The target was a putative NTP binding protein containing a STAS domain, from Spiribacter salinus.

Target sequence: MTANDPAPVLSGEAPGELALAGSLRFADVTGLLETLPVGAGAYQVDLSGLGAVDSAGVALILEWRLRLEAAGGTLTITNPPQRLVRLAGIGGVAKLLGLKTNEWGTADA

Starting minibinder sequence: SSEKDDFFDFLKLIKIKPLRKRGRHFLKKLLERIRKEHPELKKDIKKLEKAIDKLAEKIEELSEEEIEEKIKEIEKLAEEILNN

The predicted pose of the binder on its target:
Amino acid sequence: MTANDPAPVLSGEAPGELALAGSLRFADVTGLLETLPVGAGAYQVDLSGLGAVDSAGVALILEWRLRLEAAGGTLTITNPPQRLVRLAGIGGVAKLLGLKTNEWGTADA
Amino acid sequence: SSEKDDFFDFLKLIKIKPLRKRGRHFLKKLLERIRKEHPELKKDIKKLEKAIDKLAEKIEELSEEEIEEKIKEIEKLAEEILNN
């Protein structure tokens, strides 16, 4: 990498289909939180371009979900990194965030 | 270890005001999980929970140096309890 870890980039239509790429590290999260779109409607966020996710990243995703819920919106996450799902599981919010257990290799549910 | 590492990661979030509630949530859930899996640690886990709650309730009245000291105290307590 010729630069520091890539800053997070949120792209796409809000509400609608969005993508979040780059990294969600402690240093990057507070700035991104200030710019997150919030409103009614359905937000579908593709995380396939996301590299690193730490505890600050999972906290940001949960905060975003709660802000959307308060505004009458919904958040659907696609292609979550394994670490996001694990950390969401620790917080008991995997179901709230739509991170199903079958994404861990089981064929059921 | 990995429970201890997760604890320290979530504890850092207490220092970030807009994520402080999320950080407290994750810390609470992690400690509940540990208490369920290790009932012999119940008293010790309550000490950690009380320390975190006390810090979070007073954090806006503390200097940065006082916050760092309280975090270090909680980290030390966690090291003693979560020695995996």

All structures were modelled, and every statement about binding rests on a computed assessment of the interface rather than a measurement.

The first candidate carried the binder mutations Leu19→Ile/Phe26→Gln, and its predicted binding was weaker than that of the starting design. In the binder's second helix, Phe26 had packed against target Val58, Leu62, Gly91 and Val93, whereas glutamine kept only Gly91. In the preceding loop, Ile19 gained target Ala56 but lost Leu33 and Glu63. A polar amide probably suited the hydrophobic patch poorly, although either mutation could have contributed.

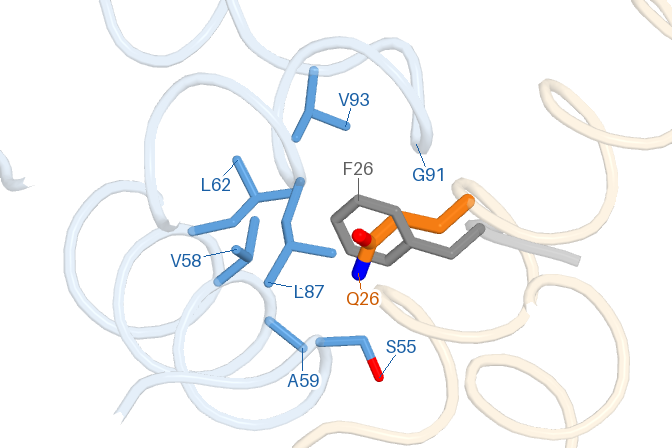
Binder Phe26→Gln near target Val58, Leu62, Gly91 and Val93, with the old side chain in gray, the new one in orange and target residues in blue. These views use one predicted model apiece and draw its polar contacts as dashes; only those that persist from model to model count as bonds in the text.

Ile16→Leu, in the binder's loop, was predicted to boost binding. Isoleucine had touched only target Phe26, and leucine also reached target Thr30, perhaps because it branches farther from the backbone. Nearby, binder Lys15 replaced Leu13 as a partner of target Phe26, and binder Leu19 lost target Leu33. This candidate became the running best.

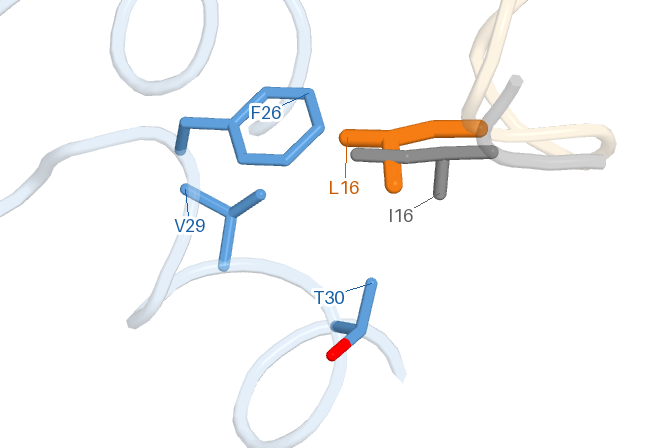
Binder Ile16→Leu beside target Phe26, Val29 and Thr30.

With Phe10→Ile/Arg22→Glu, the design was expected to be a weaker binder than the running best. Phe10, in the first helix, had rested on target Ser55, Ile90 and Gly91, but the smaller isoleucine only grazed Ser55 and Ile90. Glu22, in the second helix, replaced a salt bridge to target Glu63 with a close approach of like charges. Binder Lys21 took over that bridge, apparently without offsetting the combined losses.

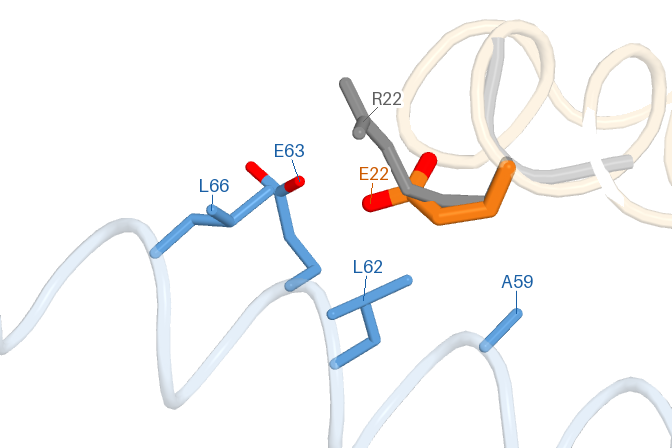
Binder Arg22→Glu with target Ala59, Leu62, Glu63 and Leu66.

Phe26→Tyr in the binder made predicted binding much weaker. The phenylalanine had been surrounded by target Val58, Ala59, Leu62, Gly91 and Val93, and the variant could not be placed reliably on the target. The added hydroxyl may have been hard to accommodate in that arrangement, but there were no new contacts from which to judge.

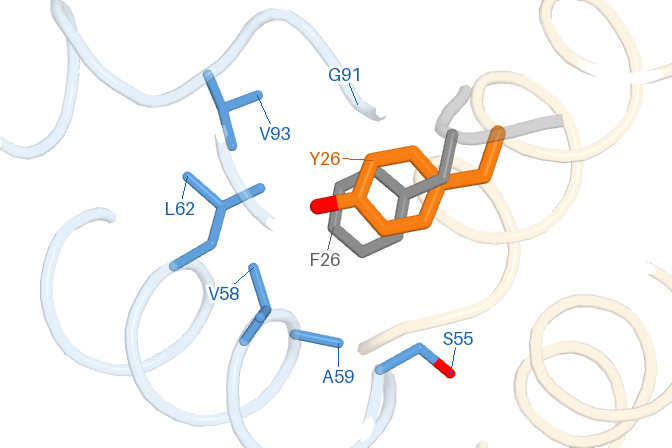
Binder Phe26→Tyr with target Val58, Ala59, Leu62, Gly91 and Val93.

His25→Tyr/Glu37→Lys, both in the second helix, left predicted binding essentially unchanged. Tyrosine packed against target Val93, which histidine had only brushed, while neither residue at position 37 held a steady target contact. Elsewhere, binder Leu19 and Arg33 gained packing and Arg22 lost some. The pair was not carried forward.

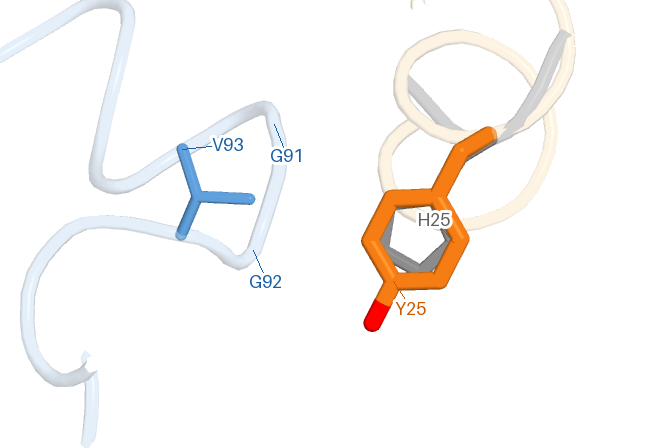
Binder His25→Tyr near target Gly91, Gly92 and Val93.

The binder carrying Phe26→Tyr/Leu30→Ile was expected to bind about as well as the running best. Here the tyrosine kept target Val58 and Gly91, exchanged its other partners for Leu87 and Ile90, and hydrogen-bonded to the backbone of Leu87. Ile30 touched target Ile90, as leucine had. Since tyrosine alone had fared much worse, Ile30 may have allowed the ring to shift and satisfy its hydroxyl. Neither mutation was retained.

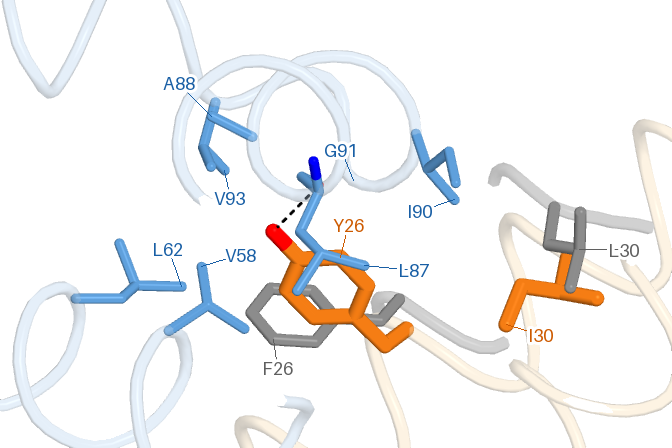
Binder Phe26→Tyr/Leu30→Ile with target Val58, Leu87, Ile90 and Gly91.

Phe10→Trp/Leu19→Met was predicted to diminish binding sharply. Tryptophan gained target Leu87 and a hydrogen bond to the Ser55 backbone while losing Gly91, and methionine added target Leu33 and Leu60 to the leucine's contacts. However, binder Asp9 lost hydrogen bonds to target Ser55, and Arg22 left target Ala59. The larger or longer side chains may have displaced their neighbours, though their effects could not be separated.

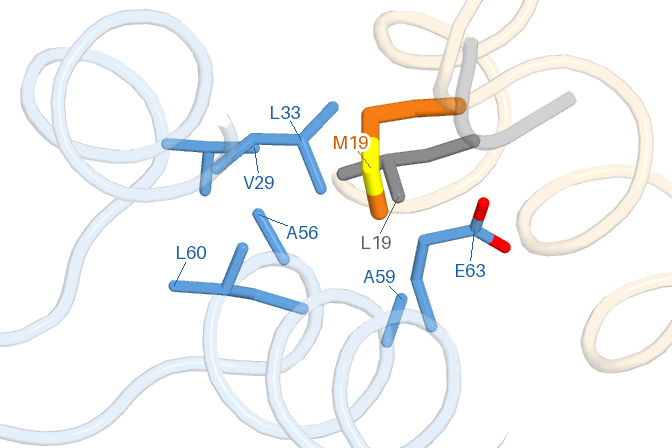
Binder Leu19→Met with target Val29, Leu33, Ala59, Leu60 and Glu63.

After Leu19→Arg in the loop, predicted binding was far weaker. Leucine had packed against target Val29, Ala59 and Glu63, whereas arginine hardly met Val29 and Ala59 and formed no salt bridge. Binder Lys15 and Pro18 also lost their packing, and Arg22 lost its bridge to target Glu63. A long, charged side chain appeared unable to fill this largely nonpolar site and hold the loop in place.

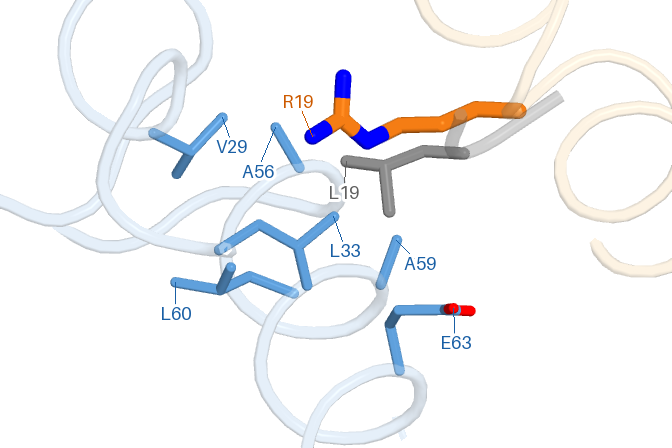
Binder Leu19→Arg with target Val29, Ala59 and Glu63.

Leu13→Asp, in the first helix, gave what was expected to be a much weaker binder. Leucine had covered target Ser55, Ala56 and Ala59, and no dependable binding arrangement emerged with aspartate. These small residues offer no countercharge, so burying a carboxylate against them was probably costly.

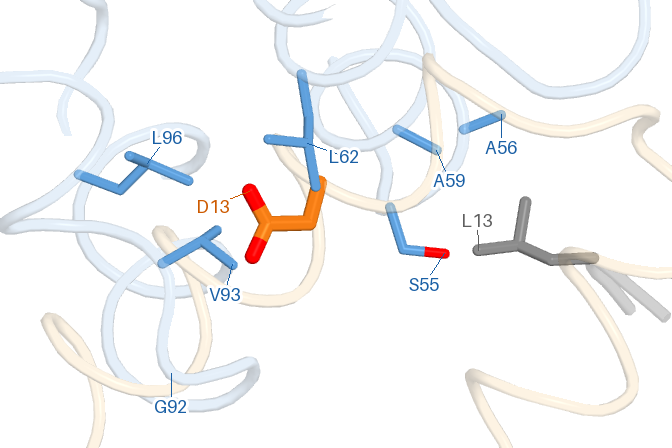
Binder Leu13→Asp, overlaid on the earlier design's pose, near target Ser55, Ala56 and Ala59.

Leu16→Ile/Arg33→Lys was predicted to diminish binding. Restoring isoleucine in the loop removed the contact with target Thr30 and left only target Phe26. In the second helix, Arg33 had made glancing contact with target Gly89 and Ile90, and lysine made none that lasted. The result agreed with the earlier preference for Leu16, although Lys33 may also have played a part.

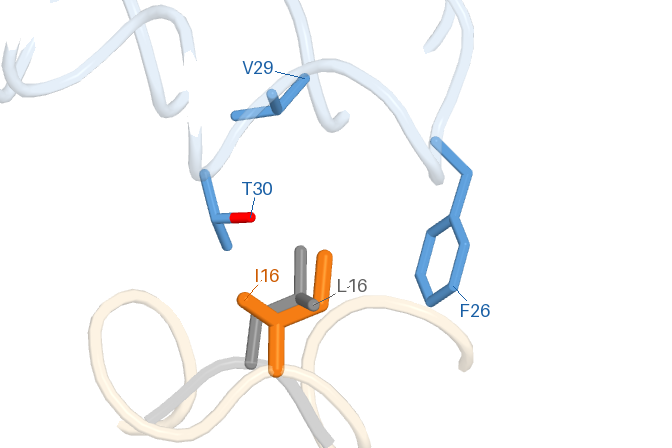
Binder Leu16→Ile beside target Phe26, Val29 and Thr30.

Predicted binding fell steeply with Asp6→Glu/Leu19→Asp. Glu6, in the first helix, preserved the salt bridge to target Arg86 and added packing against Leu87 and Ile90. Asp19 kept only a marginal contact with target Ala59, while binder Pro18 lost target Leu33 and Arg22 lost target Leu66. Given the arginine result, charge at position 19 was the likelier cause, but Glu6 was not tested alone.

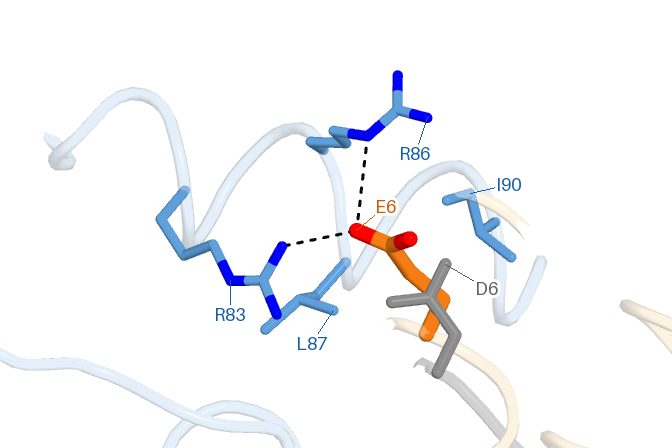
Binder Asp6→Glu with target Arg83, Arg86, Leu87 and Ile90.

Asp5→Glu/Leu13→Ile, both in the first helix, yielded a candidate expected to be a stronger binder. Position 5 had no steady target contact before or after, and Ile13 covered target Ser55, Ala56 and Ala59 just as leucine had. The only addition was packing between binder Leu19 and target Leu60, so the contacts did little to explain the gain or assign it to either mutation. Both entered the running best.

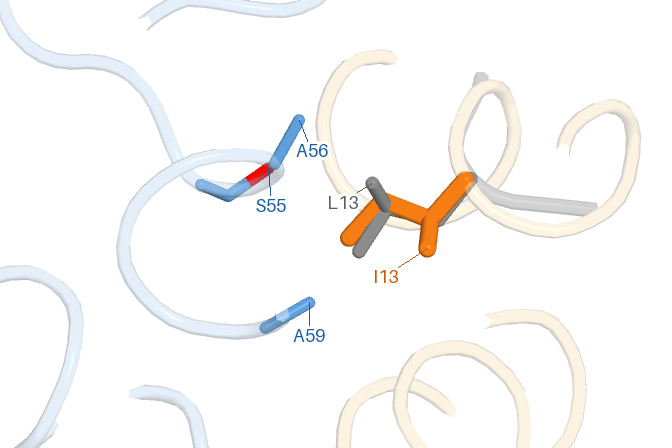
Binder Leu13→Ile against target Ser55, Ala56 and Ala59.

For Asp9→Ile/Leu19→Tyr, predicted binding was much weaker, and modelling did not settle on a trustworthy complex. Asp9, in the first helix, had hydrogen-bonded to target Ser55 despite lying near the like charge of target Asp54. Leu19 had fitted among target Val29, Ala59, Leu60 and Glu63. Isoleucine cannot form side-chain hydrogen bonds and tyrosine may have been too bulky, so either could have been responsible.

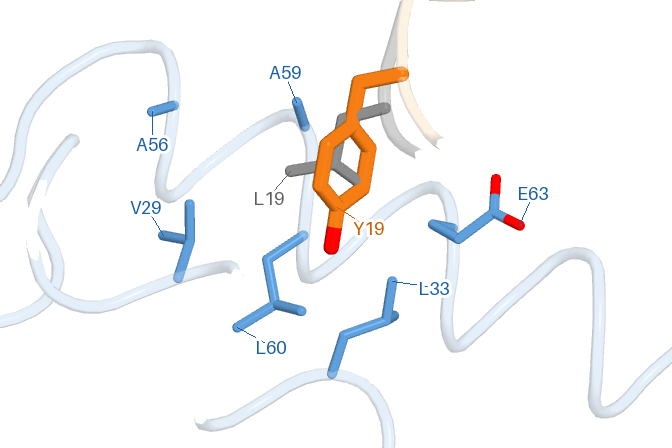
Binder Leu19→Tyr, overlaid on the earlier design's pose, near target Val29, Ala59, Leu60 and Glu63.

Phe26→Met in the binder had little effect on predicted binding. Methionine kept target Val58, Ala59, Gly91 and Val93 but lost Leu62, and binder Arg22 gained packing against target Glu63. A flexible hydrophobic chain thus seemed able to stand in for the ring. The running best kept phenylalanine.

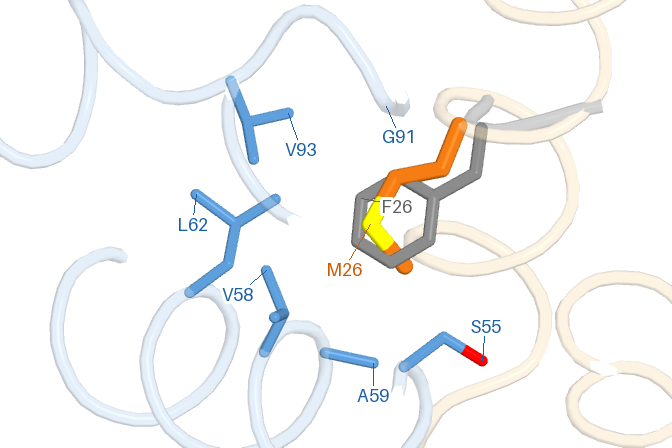
Binder Phe26→Met with target Val58, Ala59, Leu62, Gly91 and Val93.

The Lys29→Asp candidate was expected to be a weaker binder. Lysine had extended from the second helix to lie across target Gly91 and Gly92, whereas aspartate scarcely reached these residues or Ile90. Its short, negatively charged side chain was probably a poor partner for the backbone carbonyls exposed at these glycines.

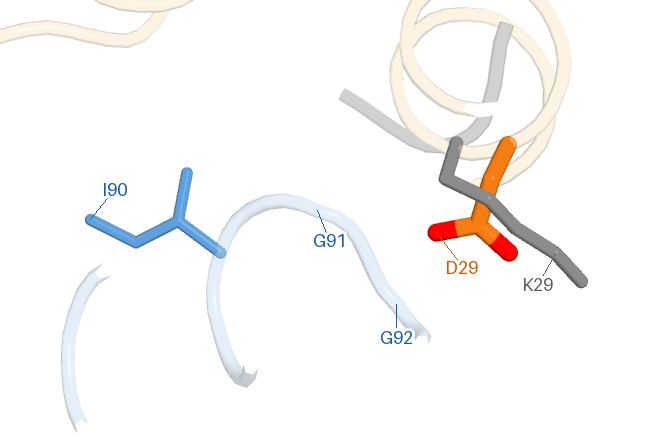
Binder Lys29→Asp near target Ile90, Gly91 and Gly92.

Lys29→Ser left predicted binding about level with the running best. Serine stayed against target Gly91 and replaced the lysine's packing on Gly92 with a hydrogen bond to its backbone. This suggested that the position needed neither length nor positive charge if it could still engage the glycines. Lysine was retained.

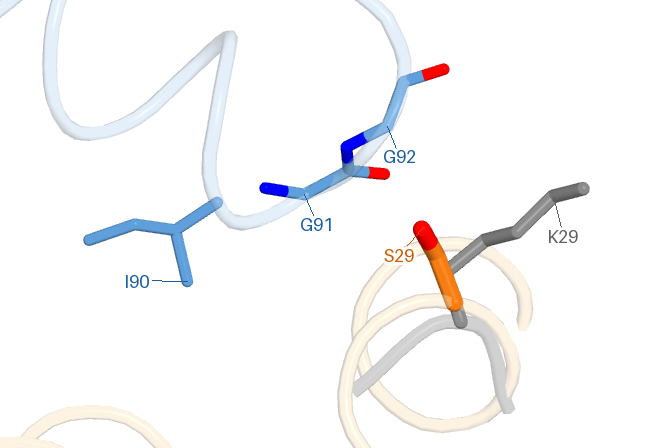
Binder Lys29→Ser near target Ile90, Gly91 and Gly92.

Binder Phe26→Met/Lys58→Glu produced no clear change in predicted binding. Methionine again kept all of the ring's partners except target Leu62, while binder Phe10 gained target Leu87 and Arg22 packed against target Glu63. Position 58, in the third helix, had no steady target contact with either charge, consistent with the resemblance to Met26 alone. The running best stayed the same.

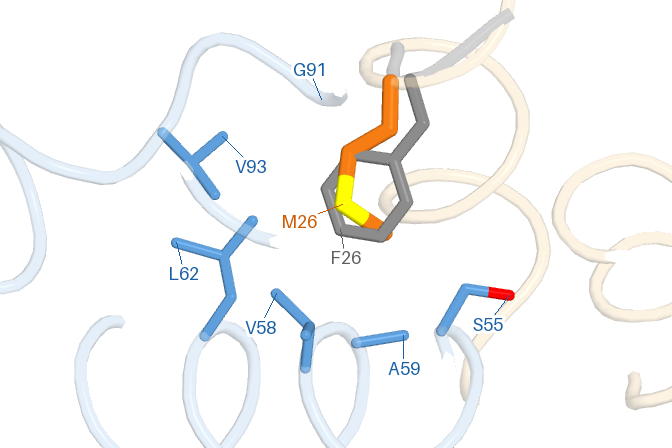
Binder Phe26→Met with target Ser55, Val58, Ala59, Leu62, Gly91 and Val93.

Arg22→His/His25→Tyr, in the second helix, was predicted to boost binding. His22 kept target Ala59 and Leu62, lost Leu66, and replaced the salt bridge to Glu63 with packing and a hydrogen bond. Tyr25 packed against target Val93, where histidine had made only a light contact. Binder Lys21 now bridged to target Glu63, and Leu30 gained packing against target Ile90. Two partners for Glu63 may have helped, but neither mutation was tested alone, and Tyr25 had brought no gain in an earlier pairing. Both were carried forward.

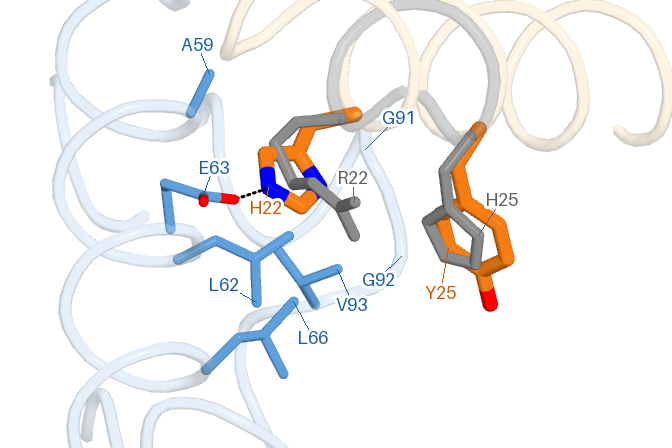
Binder Arg22→His/His25→Tyr with target Ala59, Leu62, Glu63, Leu66 and Val93.

That candidate was the best overall, differing from the start by Asp5→Glu/Leu13→Ile/Ile16→Leu/Arg22→His/His25→Tyr. Its interface was modelled with confidence, and its predicted binding was far stronger than that of the starting design.

Final sequence: SSEKEDFFDFLKIIKLKPLRKHGRYFLKKLLERIRKEHPELKKDIKKLEKAIDKLAEKIEELSEEEIEEKIKEIEKLAEEILNN

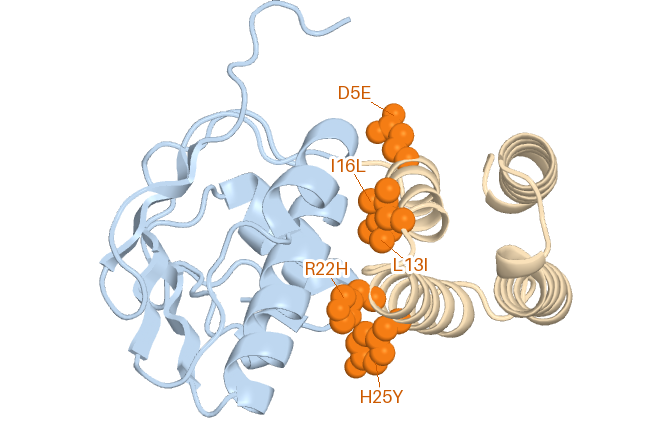
The final complex, with the target in pale blue, the binder in pale orange and the side chains that differ from the start as orange spheres.

The predictions favored a binder with closely fitted hydrophobic side chains: Phe10 against target Ser55, Ile90 and Gly91, Ile13 over target Ala56 and Ala59, Leu16 beside target Phe26, and Leu19 among target Val29, Ala59 and Leu60. At binder position 26, they favored phenylalanine or methionine for the patch around target Val58 and Val93, and tolerated tyrosine only alongside Ile30. Around this core, the best model placed binder Asp6 against target Arg86, Asp9 against Ser55, Lys21 and His22 against Glu63, and Tyr25 against Val93. Lysine or serine at binder position 29 suited target Gly91 and Gly92.

The clearest features to avoid were aspartate at binder positions 13 and 29 and charge at position 19. Every candidate that replaced Leu19 or Phe10 was predicted to bind more weakly, as were those carrying Ile9, Glu22 or Gln26, although most of this evidence came from paired mutations.